Biochemist: The target is MgrA, an HTH-type transcriptional regulator from Bacillota.

Target sequence: MNDVSALFEIFPICQKFLLNTIDIPSMDLTKTQILILFALSGGRSLNMSQLSSYLASSKEQATRAVSPLVKDEYVTRFRSDENRKMVYVKLTEKGNQLILQEKALVKEYLSKRFESLSKEDQKLFHQSLSNILTILKKME

Starting minibinder: SEEEEEELEEEEEEEEEGGDGIDVFFRSFIRFQRNYHKMKALYEELQQNPDDPDLKKEFKELIKAAFKVFIEKFLQFLQEILNN

Modelled complex:
Amino acid sequence: MNDVSALFEIFPICQKFLLNTIDIPSMDLTKTQILILFALSGGRSLNMSQLSSYLASSKEQATRAVSPLVKDEYVTRFRSDENRKMVYVKLTEKGNQLILQEKALVKEYLSKRFESLSKEDQKLFHQSLSNILTILKKME
Amino acid sequence: SEEEEEELEEEEEEEEEGGDGIDVFFRSFIRFQRNYHKMKALYEELQQNPDDPDLKKEFKELIKAAFKVFIEKFLQFLQEILNN
Repeated sequence: MNDVSALFEIFPICQKFLLNTIDIPSMDLTKTQILILFALSGGRSLNMSQLSSYLASSKEQATRAVSPLVKDEYVTRFRSDENRKMVYVKLTEKGNQLILQEKALVKEYLSKRFESLSKEDQKLFHQSLSNILTILKKME
Repeated sequence: SEEEEEELEEEEEEEEEGGDGIDVFFRSFIRFQRNYHKMKALYEELQQNPDDPDLKKEFKELIKAAFKVFIEKFLQFLQEILNN
């Protein structure tokens, strides 16, 4: 099973790549706070357990990251009628507008970064992902 | 009782249809990240019980589910951002 350890090395590489992508200095937000906005984007509501799982962090760390977003009115807290013990969070309209701006910046940054690769490397990257997917489908 | 914690994984799978392509990609990354931690935990258990057929089966299925979905969405995202 030594080959399996290589798969667990892929995750940190992908995580670093994506975090560097969203670390564009266009907003006064931490990386964790930007990830929270992405998690809530698209009209989603999450409780604190869901957020901490998303962030791979403790509930205390997630709570600390959310509090400034609520204070700045990007996020609001609420309780649902079905589960009064659970506090959920969702984007406000102000938060929705902010994440729309961030998504546009991320798209532009990623496009420029991939376009800076040679045509050969762009094809290699795409083909490498396709080959992985093909092999994973065969493991059924 | 403690049923709230169990809703997380199923609700996210069923509610992932909203949003645009970048939302879909980041949500697939969230699922990948969550499954990665499960895979790592199962791998460590399998190191302790290498011949357990239930652990082997569970691990294989989780590797497949975690990487297959993420790679599919990554390819779709790349096509979208590189589309002129």

All structures here, and all verdicts on whether binding rises, falls or holds, are computed rather than measured.

Is the binder mutant with p.Phe32Gly and p.Glu80Gln predicted to bind worse than the start?

Structural biologist: Yes, worse. Binder Phe32 lay against target Phe11, while Glu80 only grazed target Lys107. The mutant cannot be placed reliably. Glycine removes a ring and tends to destabilize helices, making it the likelier cause, though neither substitution is isolated.

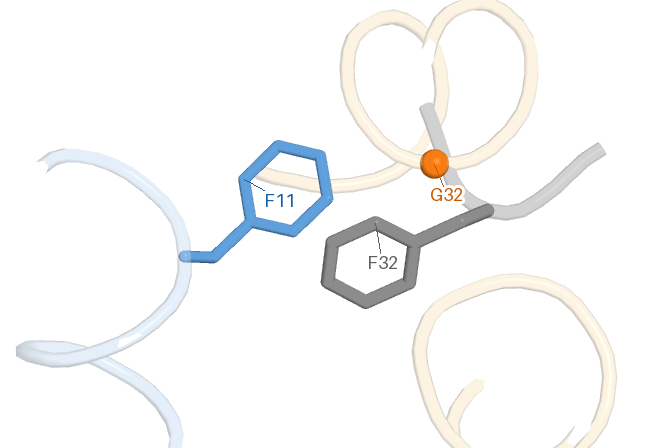
Binder p.Phe32Gly beside target Phe11, with old side chains in gray, new ones in orange and target residues in blue. The close-ups each come from a single predicted structure, whose polar contacts are dashed; the discussion ignores those that don't recur across predictions.

Biochemist: Is p.Arg27Gly with p.Phe67Asn predicted to be neutral?

Structural biologist: No, it is highly detrimental, and the binding mode becomes uncertain. Binder Arg27 touched target Arg44 despite their like charges, and Phe67 covered target Leu7 and Leu136. Polar asparagine between leucines, or glycine in the second helix, could be responsible.

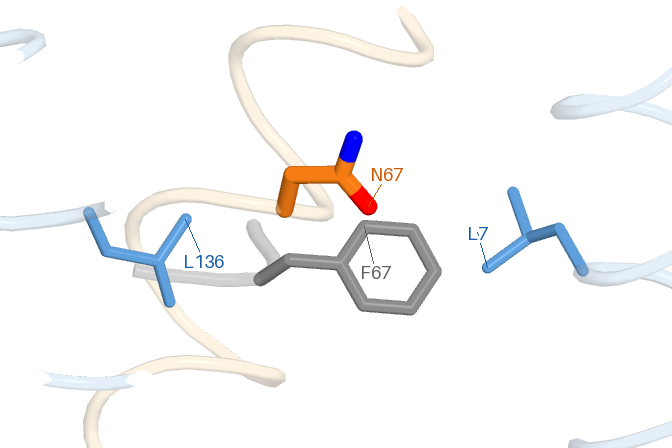
Binder p.Phe67Asn with target Leu7 and Leu136.

Biochemist: What is the expected impact of p.Glu5Leu with p.Lys60Ser?

Structural biologist: Predicted binding is essentially unaffected. Binder position 5 has no lasting contact either way, and position 60 loses only a brush with target Met139. The start remains the best design so far.

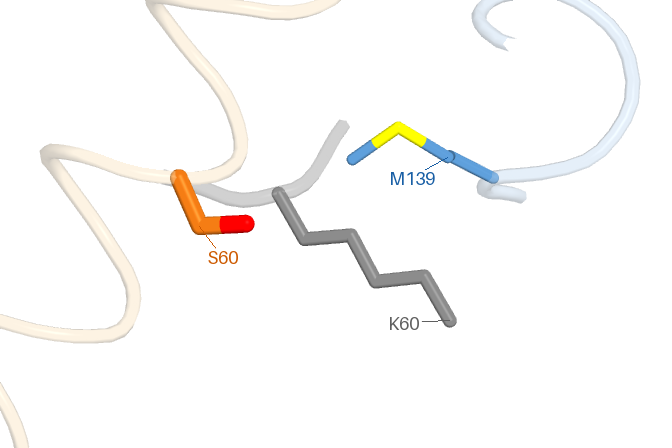
Binder p.Lys60Ser near target Met139.

Biochemist: Is p.Phe32Tyr expected to bind worse?

Structural biologist: No, better. The ring stays against target Phe11, and tyrosine adds a hydrogen bond to the backbone of target Leu7. Nearby, binder Phe26 and Phe29 gain contacts with target Leu18 and Cys14, respectively, so the benefit may come from the overall fit. This becomes the best design so far, the basis for further substitutions and comparisons.

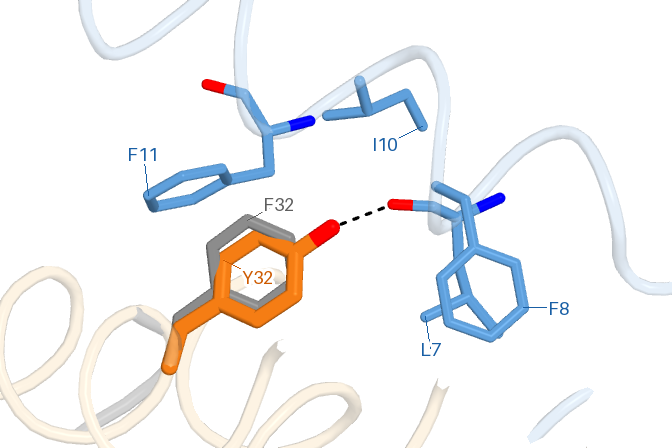
Binder p.Phe32Tyr with target Leu7, Phe8, Ile10 and Phe11.

Biochemist: Are p.Phe29Tyr and p.Phe59Leu together neutral in the predictions?

Structural biologist: Yes, neutral, and not kept. Binder Tyr29 preserves the contacts with target Phe11, Cys14, Gln15 and Leu18. Leu59 no longer reaches target Val4 and Phe8, suggesting that this packing is dispensable.

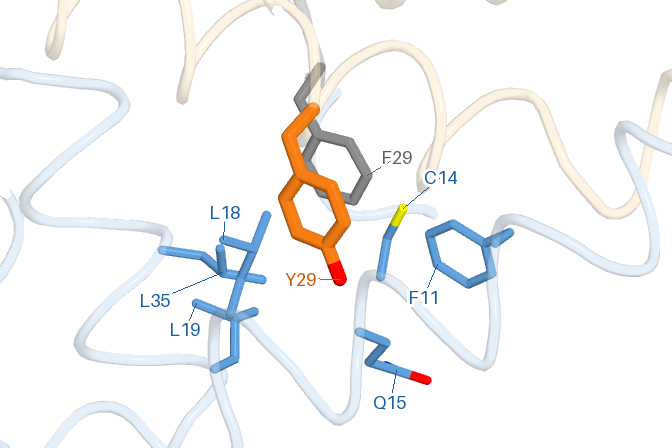
Binder p.Phe29Tyr with target Phe11, Cys14, Gln15 and Leu18.

Biochemist: How do p.Ile30Met, p.Gln33Arg and p.Ile81Leu affect computed binding strength?

Structural biologist: It increases, and all three are carried forward. Binder Met30 keeps target Tyr54 and trades Ala39 for Leu35. Arg33 retains target Phe11 and the hydrogen bond to Gln15, while its backbone partner shifts from Tyr54 to Leu55. Leu81 moves from target Leu110 and Ser111 to Lys107. Longer, flexible side chains may fit better at 30 and 33, but no single substitution can take the credit.

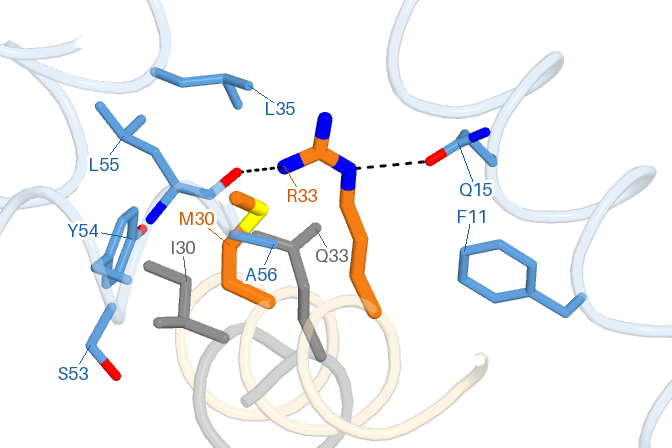
Binder p.Gln33Arg and p.Ile30Met with target Phe11, Gln15, Leu35, Tyr54 and Leu55.

Biochemist: Will p.Lys56Arg weaken predicted binding?

Structural biologist: No, it binds about equally in the model and is left out. This position in the binder's third helix stays positive and has no persistent target contact with either residue.

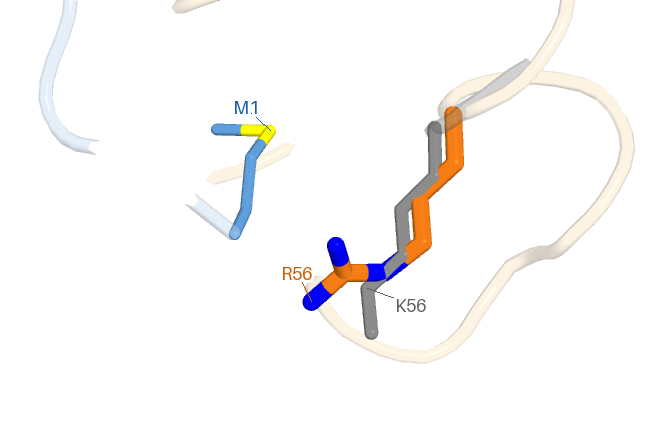
Binder p.Lys56Arg with target Met1.

Biochemist: Should we expect p.Phe67Leu with p.Phe77Ala to be neutral?

Structural biologist: No, it is predicted to be very damaging. Binder Leu67 keeps target Leu7 and Leu136 but loses Ile132, and Ala77 gives up target Leu110. Both shrink hydrophobic side chains in the third helix, probably leaving gaps, though their shares of the loss are unknown.

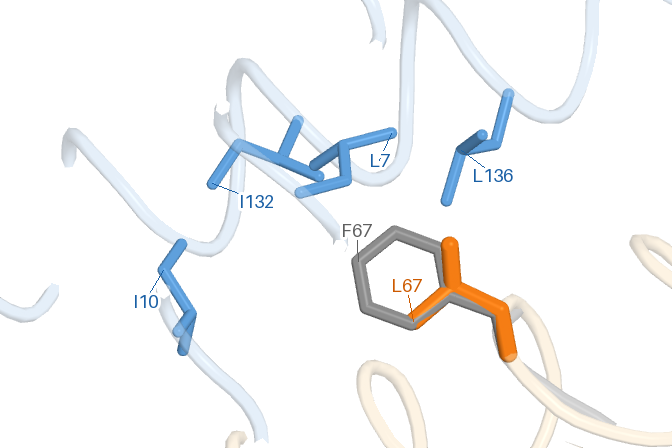
Binder p.Phe67Leu with target Leu7, Ile10, Ile132 and Leu136.

Biochemist: Describe the modelled impact of p.Met30Phe with p.Leu75Gln.

Structural biologist: Binding is about unchanged, so neither is adopted. Binder Phe30 touches target Leu35 and Tyr54, as methionine did. Gln75 exchanges packing against target His126 and Leu129 for a hydrogen bond to Ser130, which may compensate.

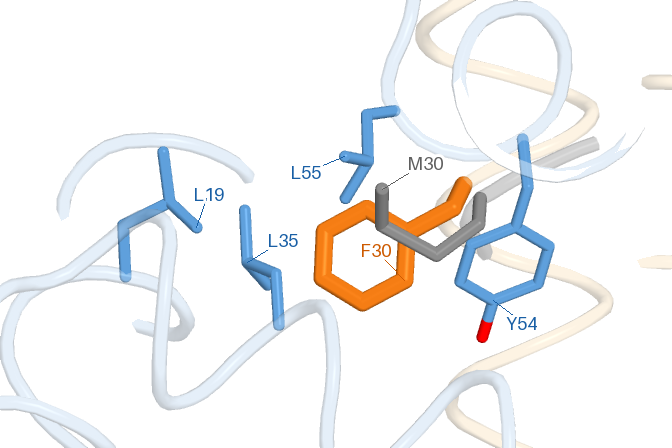
Binder p.Met30Phe with target Leu19, Leu35, Tyr54 and Leu55.

Biochemist: Is the mutant with p.Tyr32Leu and p.Lys68Gly a worse binder in the model?

Structural biologist: No, about equal, and the best design so far stands. Binder Leu32 still meets target Phe11, without tyrosine's backbone hydrogen bonds. Gly68 loses a salt bridge to target Glu140 and most packing against Leu133 and Leu136. The contacts don't explain this tolerance, but those polar bonds appear inessential.

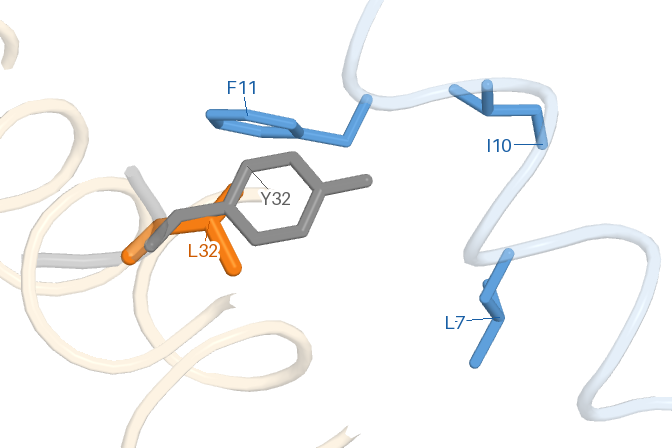
Binder p.Tyr32Leu with target Leu7, Ile10 and Phe11.

Biochemist: Is p.Glu72Trp a neutral change for predicted binding?

Structural biologist: No, it is severely detrimental. Binder Glu72 rested against target Leu133, and with tryptophan no trustworthy arrangement emerges. The bulky ring may not fit, or the lost charge may matter.

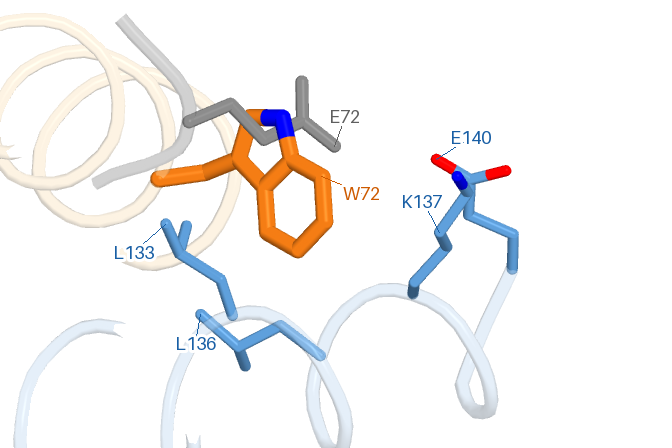
Binder p.Glu72Trp with target Leu133, Leu136, Lys137 and Glu140.

Biochemist: What does p.Lys40Ser do to predicted binding?

Structural biologist: Little, and it is not retained. Both residues touch target Phe8, so lysine's length and charge seem unnecessary.

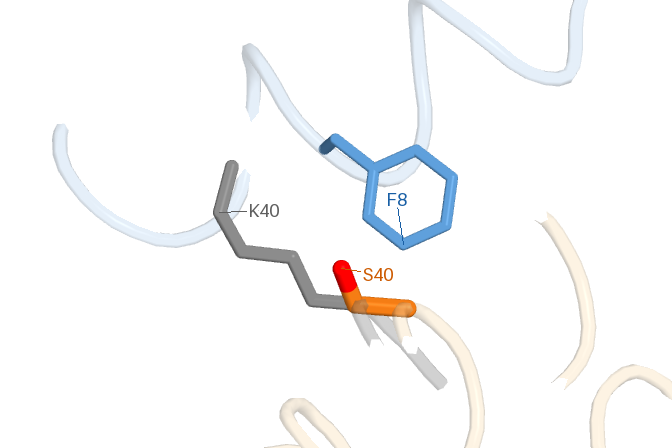
Binder p.Lys40Ser with target Phe8.

Biochemist: Is p.Ile71Val with p.Phe74Lys expected to bind worse?

Structural biologist: Yes, far worse. Binder Val71 still touches target Leu129, Ile132 and Leu133, and Lys74 still touches target Phe125 and Leu129. The partners stay the same, but a charge now sits on a hydrophobic surface. That is the probable cost, although the smaller valine could contribute.

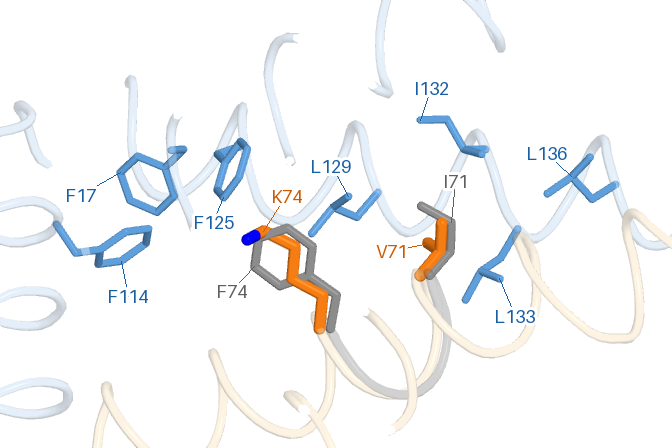
Binder p.Ile71Val and p.Phe74Lys with target Phe125, Leu129, Ile132 and Leu133.

Biochemist: Are p.Glu6Gln, p.Leu8Lys and p.Arg33Asp jointly neutral?

Structural biologist: No, they are predicted to be detrimental. Binder positions 6 and 8 hardly engage the target before or after. Asp33 keeps target Phe11 but loses the hydrogen bonds to Gln15 and the Leu55 backbone. Aspartate is short and lacks the donors of arginine or glutamine, making it the main suspect.

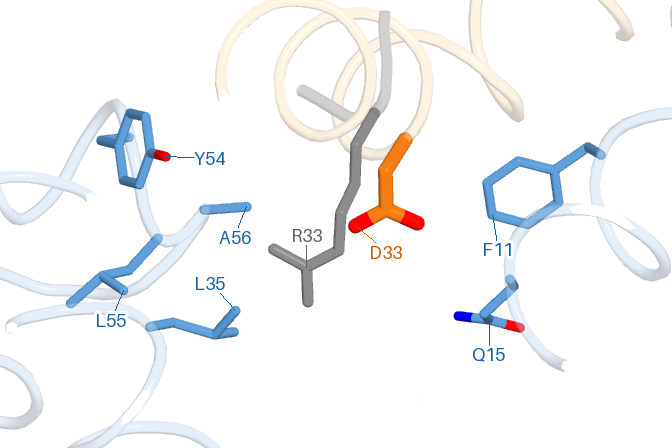
Binder p.Arg33Asp with target Phe11, Gln15 and Leu55.

Biochemist: Identify the predicted impact of p.Leu78Tyr with p.Gln79Glu.

Structural biologist: Binding strength increases, and both join the best design so far. Binder Tyr78 keeps target Phe114 and Phe125, adds His126, and hydrogen-bonds to the Gln122 backbone. Position 79, previously without a steady partner, now touches and hydrogen-bonds to target His126. Either or both may help by pairing the polar rim of this aromatic patch.

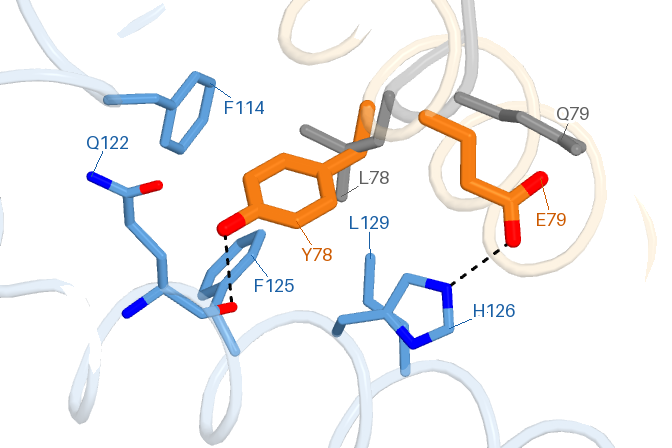
Binder p.Leu78Tyr and p.Gln79Glu with target Phe114, Gln122, Phe125 and His126.

Biochemist: Does p.Lys64Arg bind worse in the predictions?

Structural biologist: No, about equally, so lysine stays. Arginine adds a salt bridge to the existing contact with target Glu140, but such bridges often gain little when water competes.

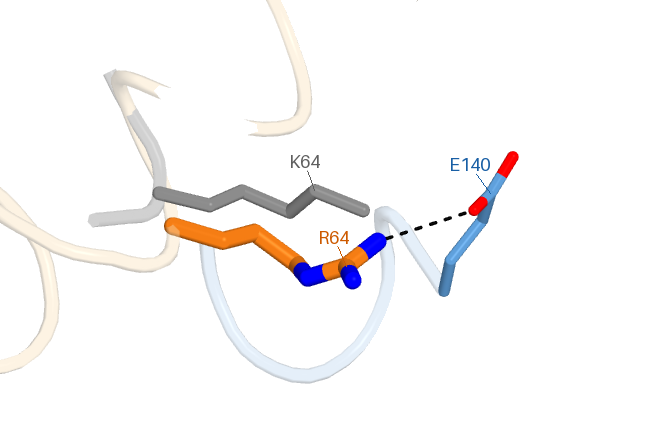
Binder p.Lys64Arg with target Glu140.

Biochemist: Is p.Arg27Leu with p.Lys56Arg computed to be neutral?

Structural biologist: Yes, and neither is kept. Binder Leu27 still touches target Arg44, shedding both the like-charge pairing and a hydrogen bond to the backbone of target Ser41. Those effects may cancel. Position 56 again stays clear.

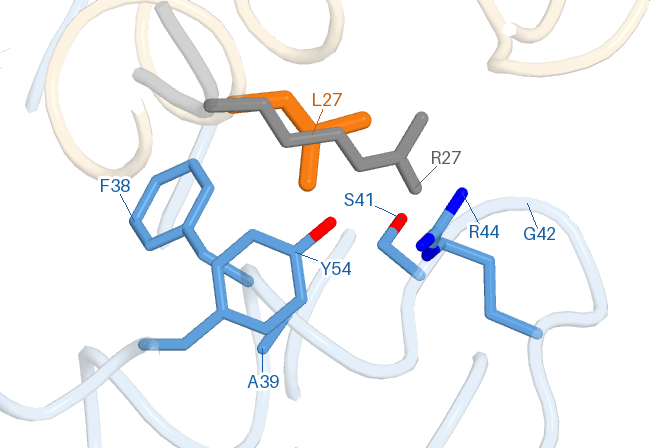
Binder p.Arg27Leu with target Phe38, Ser41 and Arg44.

Biochemist: How does predicted binding respond to p.Phe25Leu with p.Leu81His?

Structural biologist: It decreases. Binder Phe25 sat against target Leu18, which leucine only skims. Leu81, in this background, spans target Lys107, Leu110 and Phe114, whereas the more polar histidine keeps only Lys107. Lost hydrophobic packing at either site could account for it.

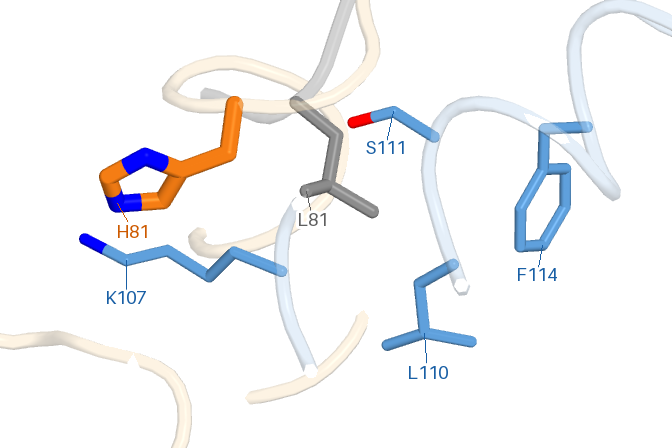
Binder p.Leu81His with target Lys107, Leu110, Ser111 and Phe114.

Biochemist: Is the mutant with p.Glu9Lys, p.Lys60Asp and p.Leu82Met expected to bind worse?

Structural biologist: No, about equally, and it is set aside. Both charge reversals fall where the binder has little or no contact. Met82 keeps target Phe114 and Gln122 and adds Glu115, without evident benefit.

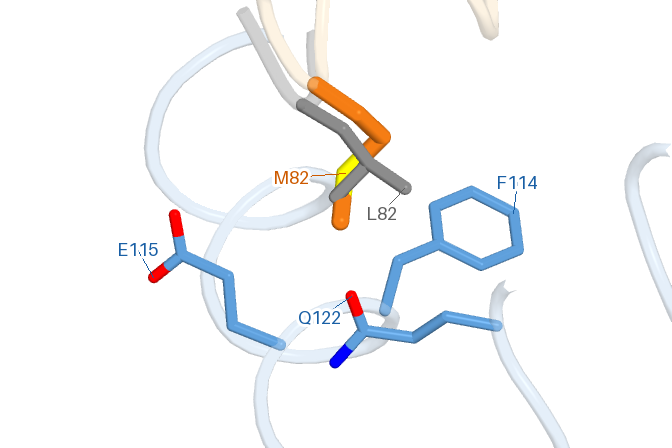
Binder p.Leu82Met with target Phe114, Glu115 and Gln122.

Biochemist: Which design is best overall?

Structural biologist: The one carrying p.Ile30Met, p.Phe32Tyr, p.Gln33Arg, p.Leu78Tyr, p.Gln79Glu and p.Ile81Leu. It is predicted to bind far better than the start, with a confidently modelled interface.

Final sequence: SEEEEEELEEEEEEEEEGGDGIDVFFRSFMRYRRNYHKMKALYEELQQNPDDPDLKKEFKELIKAAFKVFIEKFLQFYEELLNN

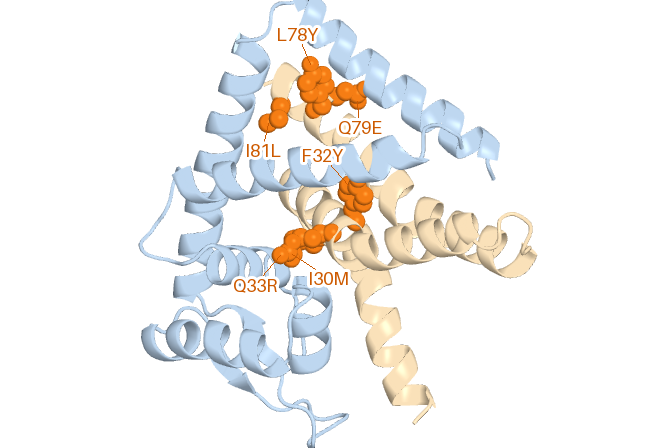
The final complex, with the target pale blue, the binder pale orange and side chains that differ from the start as orange spheres.

Biochemist: What does this target want from a binder?

Structural biologist: The predictions favor two helices with large hydrophobic faces, though most of the evidence comes from combined substitutions. The binder's second helix covers target Phe8, Phe11, Leu18, Leu35 and Tyr54. It does well with aromatics at 25, 26 and 29, methionine or phenylalanine at 30, tyrosine or leucine at 32, and a long hydrogen-bond donor such as arginine at 33.

The third helix covers target Leu7 and the hydrophobic surface from Leu110 to Leu136. There the predictions favor phenylalanine at binder positions 67, 74 and 77, aliphatic residues at 71 and 81, and Tyr78 with Glu79 beside target His126.

They argue against shrinking those hydrophobic residues or making them polar, and against glycine at 32, aspartate at 33 and tryptophan at 72. Changes at binder positions 40, 56, 60 and 64, even an added salt bridge, make little predicted difference.